# Point Mutations in a Three-Helix Minibinder Against a LytTR DNA-Binding Domain

The target was the LytTR family transcriptional regulator DNA-binding domain-containing protein from *Paenibacillus polymyxa*; the sequence used may be one domain of it. The binder was a minibinder of 82 residues.

Target sequence: MIEDDHEIFGTEVVEIGELARVGFFKVSDIFFVDIFKPKKNYEVPRFHTKQGIFTVTLTLSDVKEGLPSLTALDGGRLINLKNVDFIEETPYGPIVHFLDTDYTTQMAQRKLKYFRHLVKKEPKIRRNFKEI

Starting design: MRVSLEDLSREELLEVVSKLIQKYADDPEFIDYVEAMVQRYVYGESPDEPFLRRFIRRVRRGQIEELEERLEEFIEEELRRR

A model of the two together, with the target as the first chain:
């Protein structure tokens, strides 16, 4: 069982033409994990963190087993609920927003019922002044 | 001089391994092995580390010995250049 202050070693996702680098990130600094597919038939988990974006040479199932504090949103996405700011409802589905970052990720509409307490209330827009 | 991952400072580890993945970018099995061994070092030899346990089960026994030798040689050479 890996604790929140543990560090994970990974390979940083860099821009084309930049030299590949490795680094450490804390479990507590994870916002969300998705699947990165750099080539056909090769998938690795991609960690979006306060320290940057990293890949680790494992499967998403390995991450679920090793980091049980992460919450599954669907078959391809895990989130760290401790870093969630709010969930935004949109016509294209719910979007998860995280604390202190612009990172976002989508979630399945069917899962929203388990996170209603995180949904941001939309402001009411009144265009008909005949209503009270 | 004989050196392993356990002898490196954090700064040396990051520098040496970054150079390794740059040099061996087209050898994903070797890179996967190195990443697994760094994870083992970072977490100690805890038997509950799911990453290392799964990698070791997937790699042939004879390959592990070859991969280990390659890693040690790379580390020794990089430290010699410093």
């Amino acid at each position: 069982m890996i604790e929140d202050d543990h560090e994970i070693f990974g390979t940083e996702v860099v821009e084309i033409g930049e030299l590949a680098r490795v680094g450490f990130f804390k479990v507590s600094d994870i916002f969300f994990v998705d699947i990165f597919k750099p080539k056909k038939n090769y998938e690795v988990p991609r960690f979006h963190t306060k320290q940057g974006i990293f890949t680790v040479t494992l499967t998403l199932s390995d991450v679920k087993e090793g980091l049980p504090s992460l919450t599954a949103l669907d078959g391809g996405r895990l989130i760290n609920l401790k870093n969630v700011d709010f969930i935004e409802e949109t016509p294209y589905g719910p979007i998860v927003h995280f604390l202190d970052t612009d990172y976002t990720t989508q979630m399945a509409q069917r899962k929203l019922k388990y996170f209603r307490h995180l949904v941001k209330k939309e402001p009411k827009i009144r265009r008909n002044f005949k209503e009270i | 001089m004989r050196v392993s991952l356990e002898d490196l400072s954090r700064e040396e580890l990051l520098e040496v391994v970054s150079k390794l993945i740059q040099k061996y970018a087209d050898d994903p099995e070797f890179i996967d092995y190195v990443e697994a061994m760094v994870q083992r070092y970072v977490y100690g030899e805890s038997p509950d580390e799911p990453f290392l346990r799964r990698f070791i089960r997937r790699v042939r026994r004879g390959q592990i010995e070859e991969l280990e030798e390659r890693l040690e040689e790379f580390i020794e050479e990089e430290l010699r250049r410093r």

Everything below, structures and outcomes alike, was computed; no binding was measured in an assay.

## The target site and the starting interface

The site combined a nonpolar strand surface (Ile8, Phe9, Val22, Phe24, Phe47 and Val56) with acidic residues: Glu7 on a strand, and Asp62 and Glu65 on a helix. Loops carrying His6, Leu19, Ala20, Lys39, Tyr42, Thr57 and Leu58 bordered it.

In the starting model, binder helix 1 placed Arg10 in a salt bridge with target Glu7 and Leu14 against Val22 and Phe24. Helix 2 contributed Glu35, hydrogen-bonded to Thr11 and Thr57, and Gln39, whose side chain bonded to the backbone of Phe9. On helix 3, Phe51 lay against Leu58 and Arg54 paired with Asp62.

## Helices 1 and 2 across the strands

The first candidate carried L13I and D32A. In the starting design, Leu13 on helix 1 packed against target Phe24, and Asp32 on helix 2 against Thr57. Curator note: with L13I and D32A in place, the binder was predicted to bind the target better, and it became the current lead. Ile13 had no lasting target contact, while Ala32 still met Thr57. Elsewhere, binder Asp26 formed a salt bridge with Lys39, Pro28 reached Tyr42 and Glu35 reached Val56, although Arg54 lost its salt bridge with Asp62. Removing a charge beside Thr57 may have helped, but the two mutations were not separated.

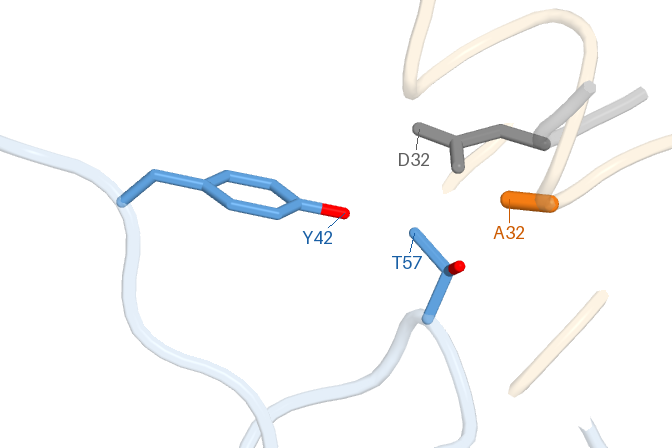
Close-up of D32A, with the old side chain in gray, the new one in orange and target residues Tyr42 and Thr57 in blue. The close-ups each come from a single predicted structure, whose polar contacts are dashed; the discussion ignores those that don't recur across predictions.

The next candidate combined Q22F and Q39N. In the current lead, Gln22 on helix 1 packed on Ala20, and Gln39 on helix 2 hydrogen-bonded to His6 and to the backbone of Glu7 and Phe9. Next to the current lead, the Q22F, Q39N variant was predicted to bind the target worse, so the lead stood. Phe22 shifted to Leu19, and Asn39 kept only the Phe9 end of the network. Glu35 regained Thr11 but lost its packing on Val56 and Thr57. Asparagine's shorter side chain may have reached less of the strand, though Q22F could have contributed.

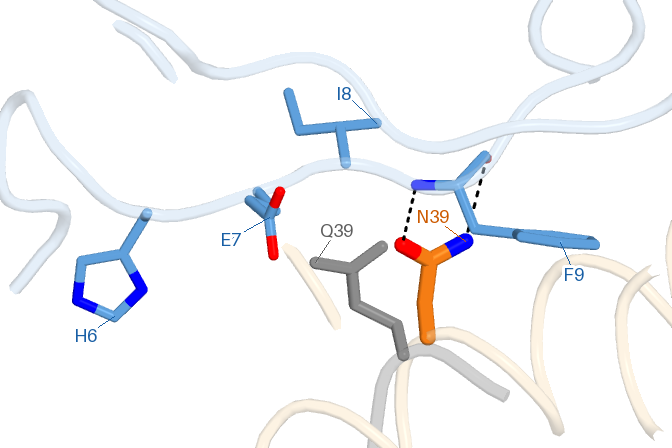
Close-up of Q39N with target residues His6, Glu7, Ile8 and Phe9.

Another candidate paired Q22L with E49W. Gln22 again packed on Ala20, while Glu49, in the loop before helix 3, only grazed Met1 and Ile2. Introducing Q22L and E49W was predicted to leave binding about the same, and the lead was retained. Leu22 made slight contact with Leu19, Trp49 settled against Ile8, and the Asp26 salt bridge with Lys39 disappeared. The new aromatic contact may have offset those losses.

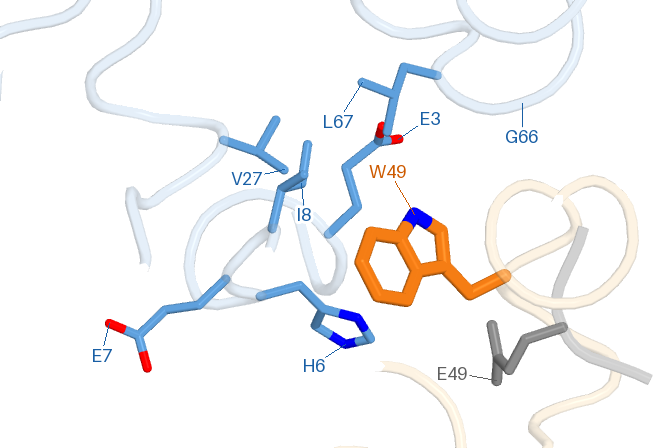
Close-up of E49W with target residues Glu3, His6, Glu7, Ile8, Val27, Gly66 and Leu67.

## The acidic helix and the loop before helix 3

R54W and R58K were then introduced together on helix 3. Arg54 packed on Asp62 and Glu65 and formed a salt bridge with Glu65. Arg58 packed on Leu58, paired with Asp62 and hydrogen-bonded to the backbone of Thr57. The R54W, R58K variant looked, by prediction, like neither a better nor a worse binder than the current lead, which was kept. Trp54 lay against Glu65 and Gly66, and Lys58 retained only Leu58. A new salt bridge from binder Arg57 to Glu65 may have made up for some of the lost charge pairing.

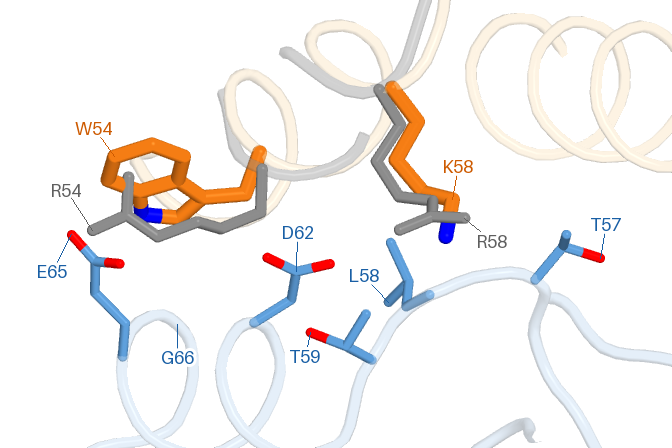
Close-up of R54W and R58K with target residues Thr57, Leu58, Thr59, Asp62, Glu65 and Gly66.

R54H tested the same helix 3 position alone, starting from the same Arg54 contacts with Asp62 and Glu65. The model's verdict was that R54H left the interface about as strong as before, and the lead did not change. His54 still packed on both acidic residues but lost the salt bridge with Glu65, and Gln22 no longer packed on Ala20. The retained packing may have been sufficient here.

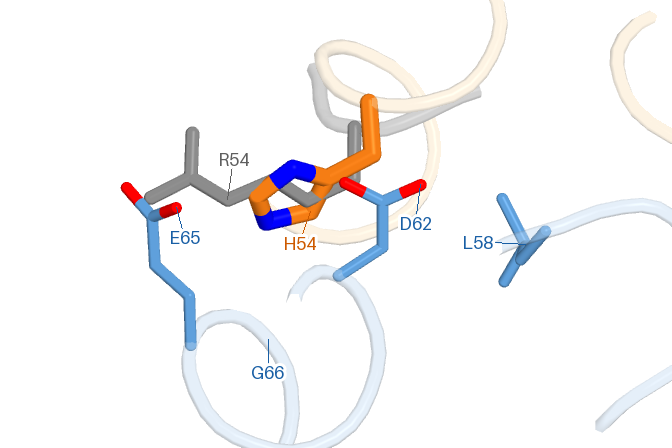
Close-up of R54H with target residues Leu58, Asp62, Glu65 and Gly66.

E45N changed the loop after helix 2, where Glu45 packed on His6. The E45N variant bound the target about equally, probably, according to the prediction, and was not carried forward. Asn45 made no lasting contact, and the salt bridge between Asp26 and Lys39 was lost. The His6 contact therefore appeared to contribute little.

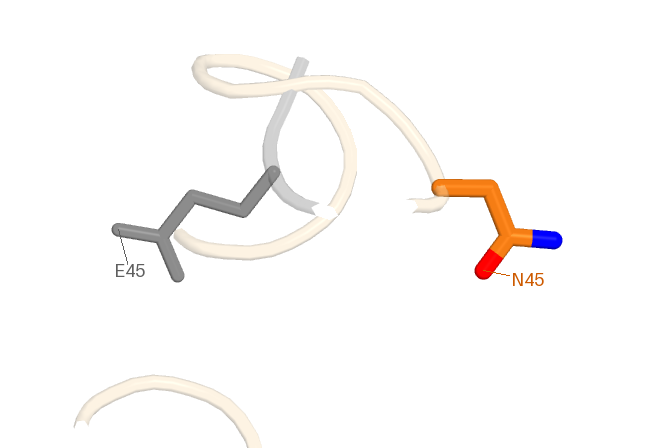
Close-up of E45N, with the old binder laid onto the new pose and no target residue close enough to be drawn.

## The middle of helix 2 and the face of helix 3

E35R reversed a charge in the middle of helix 2. Glu35 packed on Phe9, Val56 and Thr57 and hydrogen-bonded to both the side chain and the backbone of Thr57. Curator note: with E35R in place, the binder was predicted to bind the target worse, and the lead stayed as it was. Arg35 kept Phe9, Val56 and the side-chain bond to Thr57, but not the backbone bond. Ala32 also lost Thr57, while binder Ile21 gained target Arg21 and Val22. The longer, oppositely charged side chain may have fitted this pocket of contacts less well.

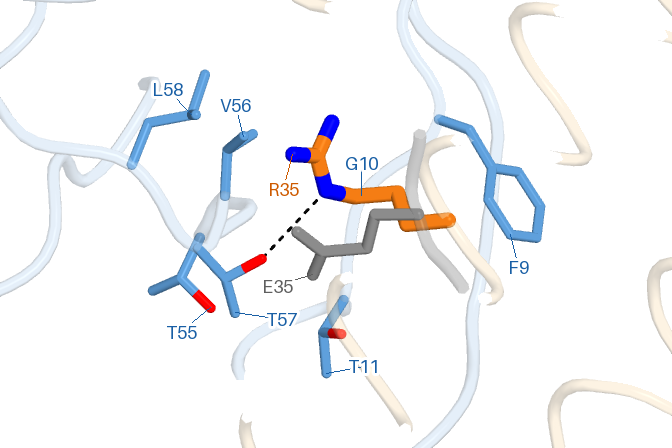
Close-up of E35R with target residues Phe9, Gly10, Thr11, Thr55, Val56, Thr57 and Leu58.

F55Q replaced an aromatic residue on helix 3 that packed on Val56 and Leu58. Next to the current lead, the F55Q variant was predicted to bind the target far better, and it became the new lead. Gln55 kept Leu58 but not Val56. Tyr43 exchanged its His6 packing and its bond to the Glu7 backbone for a bond to the Glu7 side chain and packing on Phe24, while Arg54 added a salt bridge with Asp62. That added charge pair may have helped, but the contacts do not explain so large a gain.

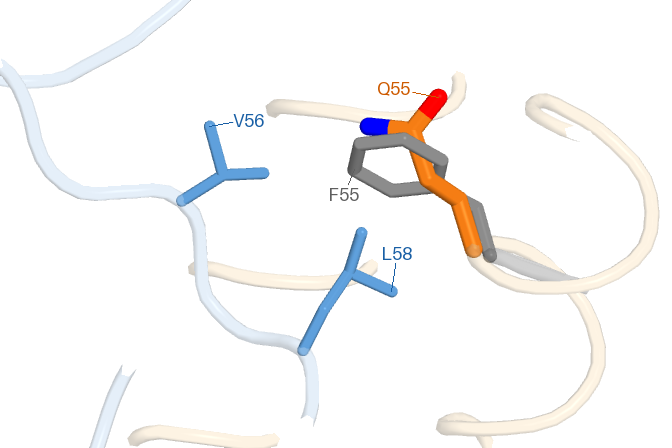
Close-up of F55Q with target residues Val56 and Leu58.

## The nonpolar face of helix 1 and the loop contacts

V17M altered helix 1 where Val17 packed on Phe9 and Val22. Introducing V17M was predicted to leave binding to the target about the same, and the lead was retained. Met17 touched the same residues. Ser18 gained packing on Arg21 and a bond to the Val22 backbone, and Ile21 gained Thr11. Both side chains at position 17 are nonpolar, which may be why the swap was tolerated.

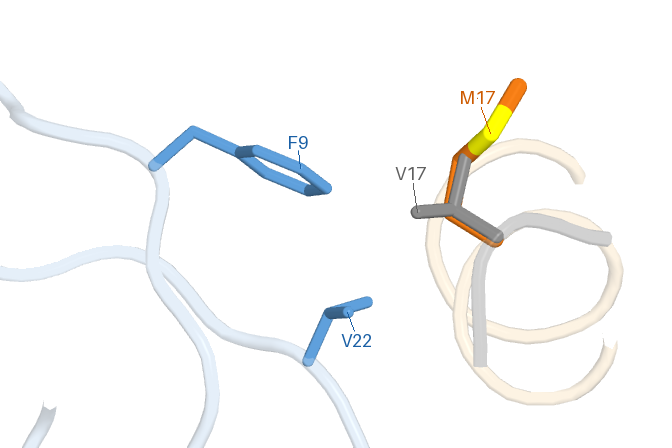
Close-up of V17M with target residues Phe9 and Val22.

L14A and F51V trimmed two nonpolar side chains. Leu14 on helix 1 packed on Val22 and Phe24; Phe51 on helix 3 packed on Ile8, Leu58, Gly66 and Leu67. The L14A, F51V variant looked, by prediction, like a far worse binder than the current lead and was set aside. Ala14 merely grazed Val22, and Val51 kept only Gly66 and Leu67. Gln22 also lost its packing on Ala20 and its bond to that residue's backbone. Smaller side chains probably covered less nonpolar surface, but the loss cannot be divided between them.

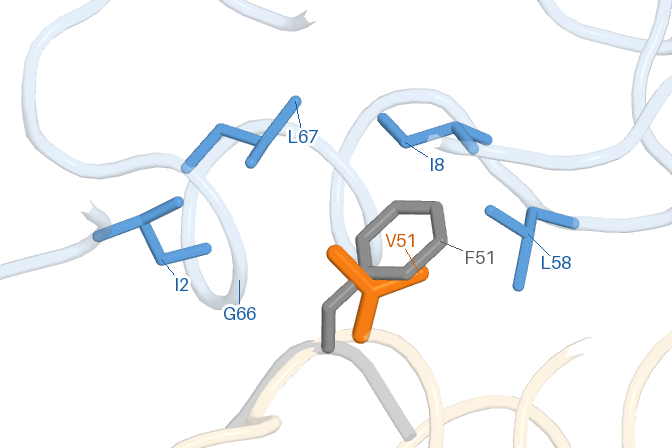
Close-up of F51V with target residues Ile2, Ile8, Leu58, Gly66 and Leu67.

Y43N and E49T came next. Tyr43, near the end of helix 2, hydrogen-bonded to Glu7 and packed on Glu7 and Phe24; Glu49 only brushed Met1 and Ile2. The model's verdict was that Y43N and E49T together strengthened the interface, and this pair was carried forward as the new lead. Asn43 made slight contact with His6 and Glu7, and Thr49 with His6. Val42 gained packing on Glu7, and Phe51 gained a backbone-to-backbone hydrogen bond with Gly66, while Glu45 lost His6. These contacts only partly account for the gain, and neither mutation can be credited alone.

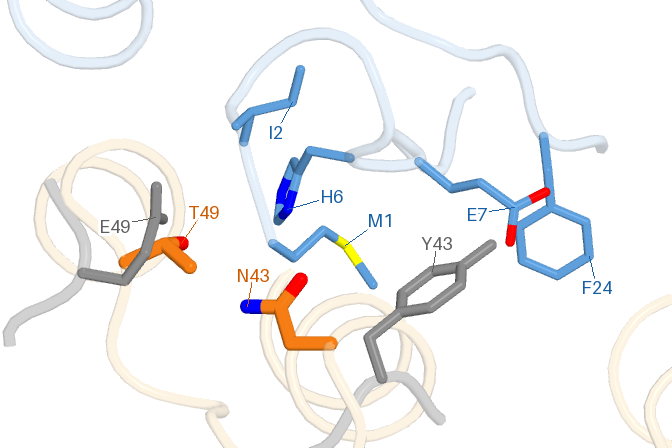
Close-up of Y43N and E49T with target residues Met1, Ile2, His6, Glu7 and Phe24.

S18W and I21Y enlarged helix 1 near the target loop. Ser18 lightly touched Ala20, Arg21 and Val22, and Ile21 lightly touched Thr11, Ala20 and Val22. The S18W, I21Y variant bound the target worse, probably, according to the prediction, so the lead was unchanged. Trp18 packed firmly on its three neighbors and Tyr21 on Val22, but Gln22 lost Ala20 and Pro28 lost Tyr42. The added bulk may have disturbed these surrounding contacts.

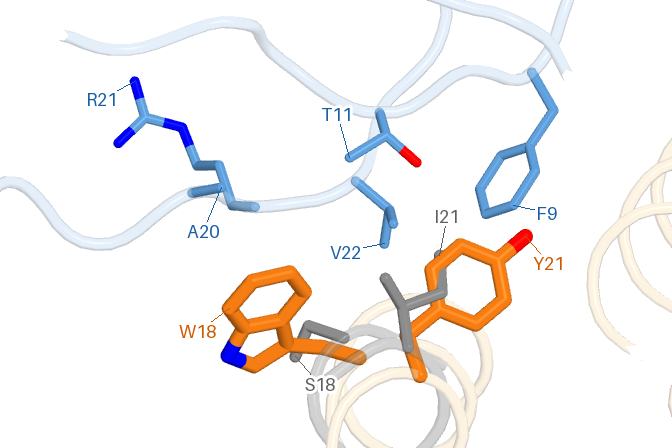
Close-up of S18W and I21Y with target residues Phe9, Thr11, Ala20, Arg21 and Val22.

## The Glu7 salt bridge and the central polar contacts

R10I addressed the helix 1 arginine that formed a salt bridge with Glu7 and packed on Phe24. Curator note: with R10I in place, the binder was predicted to bind the target far worse, and the lead stood. Ile10 had no lasting contact. Leu14 lost Phe24 and Gln22 lost Ala20, while Ser18 gained a bond to the Ala20 backbone. Isoleucine has no charge with which to pair with Glu7, a likely contributor to the loss.

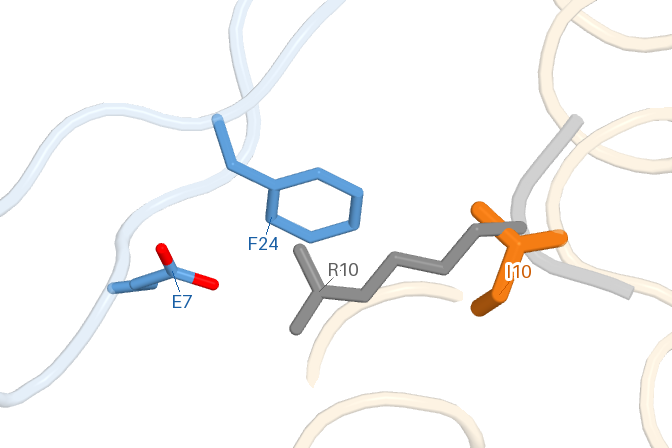
Close-up of R10I with target residues Glu7 and Phe24.

R10S was then combined with E35D. Arg10 made the same contacts as before, and Glu35 packed on Phe9, Val56 and Thr57 while hydrogen-bonding to the side chain and backbone of Thr57. Next to the current lead, the R10S, E35D variant was predicted to bind the target far worse and was not adopted. Neither new side chain was placed reliably, so its contacts could not be read. Loss of the charge at position 10 may have mattered, but the effect of E35D was not isolated.

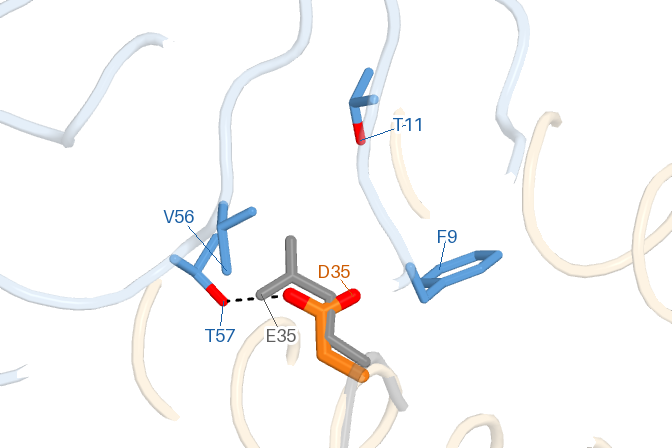
Close-up of E35D with target residues Phe9, Thr11, Val56 and Thr57.

L14D and Q39L exchanged side-chain character on two helices. Leu14 packed on Val22 and Phe24, and Gln39 hydrogen-bonded to the backbone of Glu7 and Phe9. Introducing L14D and Q39L was predicted to lower binding to the target by a large margin, leaving the lead in place. Asp14 barely met Val22; Leu39 packed on Ile8 and Phe9 but gave up the backbone bonds. Val42 also lost Glu7 and Phe24, despite new contacts from Ile13 to Phe9 and Asn43 to Phe24. A charged side chain probably suited the nonpolar surface at position 14 poorly, though Q39L may share responsibility.

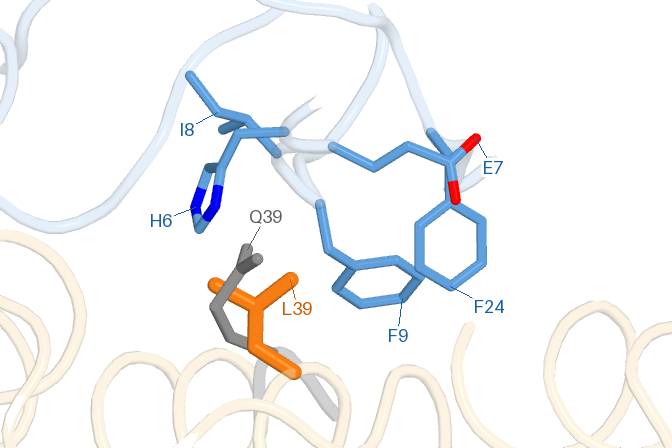
Close-up of Q39L with target residues His6, Glu7, Ile8, Phe9 and Phe24.

E35K and N43S changed helix 2. Glu35 held its contacts with Phe9, Val56 and Thr57, while Asn43 only grazed His6 and Glu7. The E35K, N43S variant looked, by prediction, like a far worse binder than the current lead, which was kept. Lys35 packed on Phe9 and bonded to Thr11, losing Val56 and Thr57; Ser43 touched His6 slightly. Ala32 and Pro28 also lost their contacts with Thr57 and Tyr42. The reversed charge at position 35 may have been unfavorable, but N43S was not tested separately.

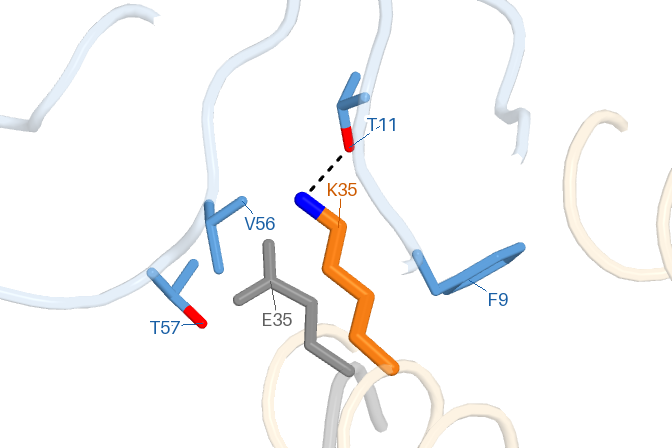
Close-up of E35K with target residues Phe9, Thr11, Val56 and Thr57.

## The resulting complex

The overall best was the design carrying L13I, D32A, F55Q, Y43N and E49T, predicted to bind far better than the starting design.

Final design: MRVSLEDLSREEILEVVSKLIQKYADDPEFIAYVEAMVQRYVNGESPDTPFLRRQIRRVRRGQIEELEERLEEFIEEELRRR

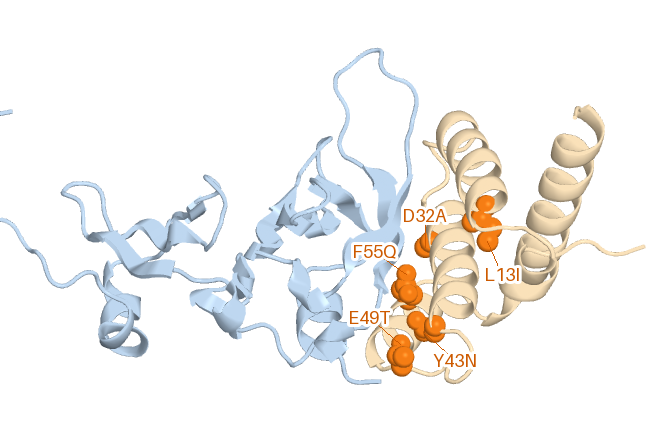
The whole final complex, with the target pale blue, the binder pale orange and the side chains that differ from the start shown as orange spheres.

## What this target wants from a binder

The predictions favored a positively charged arginine at position 10, facing Glu7 and Phe24: replacing it with isoleucine alone was costly. They also favored a large nonpolar residue at position 14, against Val22 and Phe24, and probably an aromatic one at position 51, although the smaller or charged replacements there were tested only in pairs. Position 17 accepted either valine or methionine.

On helix 2, glutamate at position 35 appeared to suit Thr57 and its nonpolar neighbors. Arginine alone was worse, while the lysine and aspartate results were confounded by second mutations. Glutamine at position 39 was the favored choice for reaching the strand backbone, again with evidence only from pairs. On helix 3, glutamine was strongly preferred to phenylalanine at position 55, whereas position 54 tolerated histidine despite the loss of a salt bridge.

The predictions advised against removing the charge at position 10, reversing it at position 35, or placing a charge at position 14. They also gave reason for caution about bulky aromatics at positions 18 and 21, where more contact did not bring better predicted binding.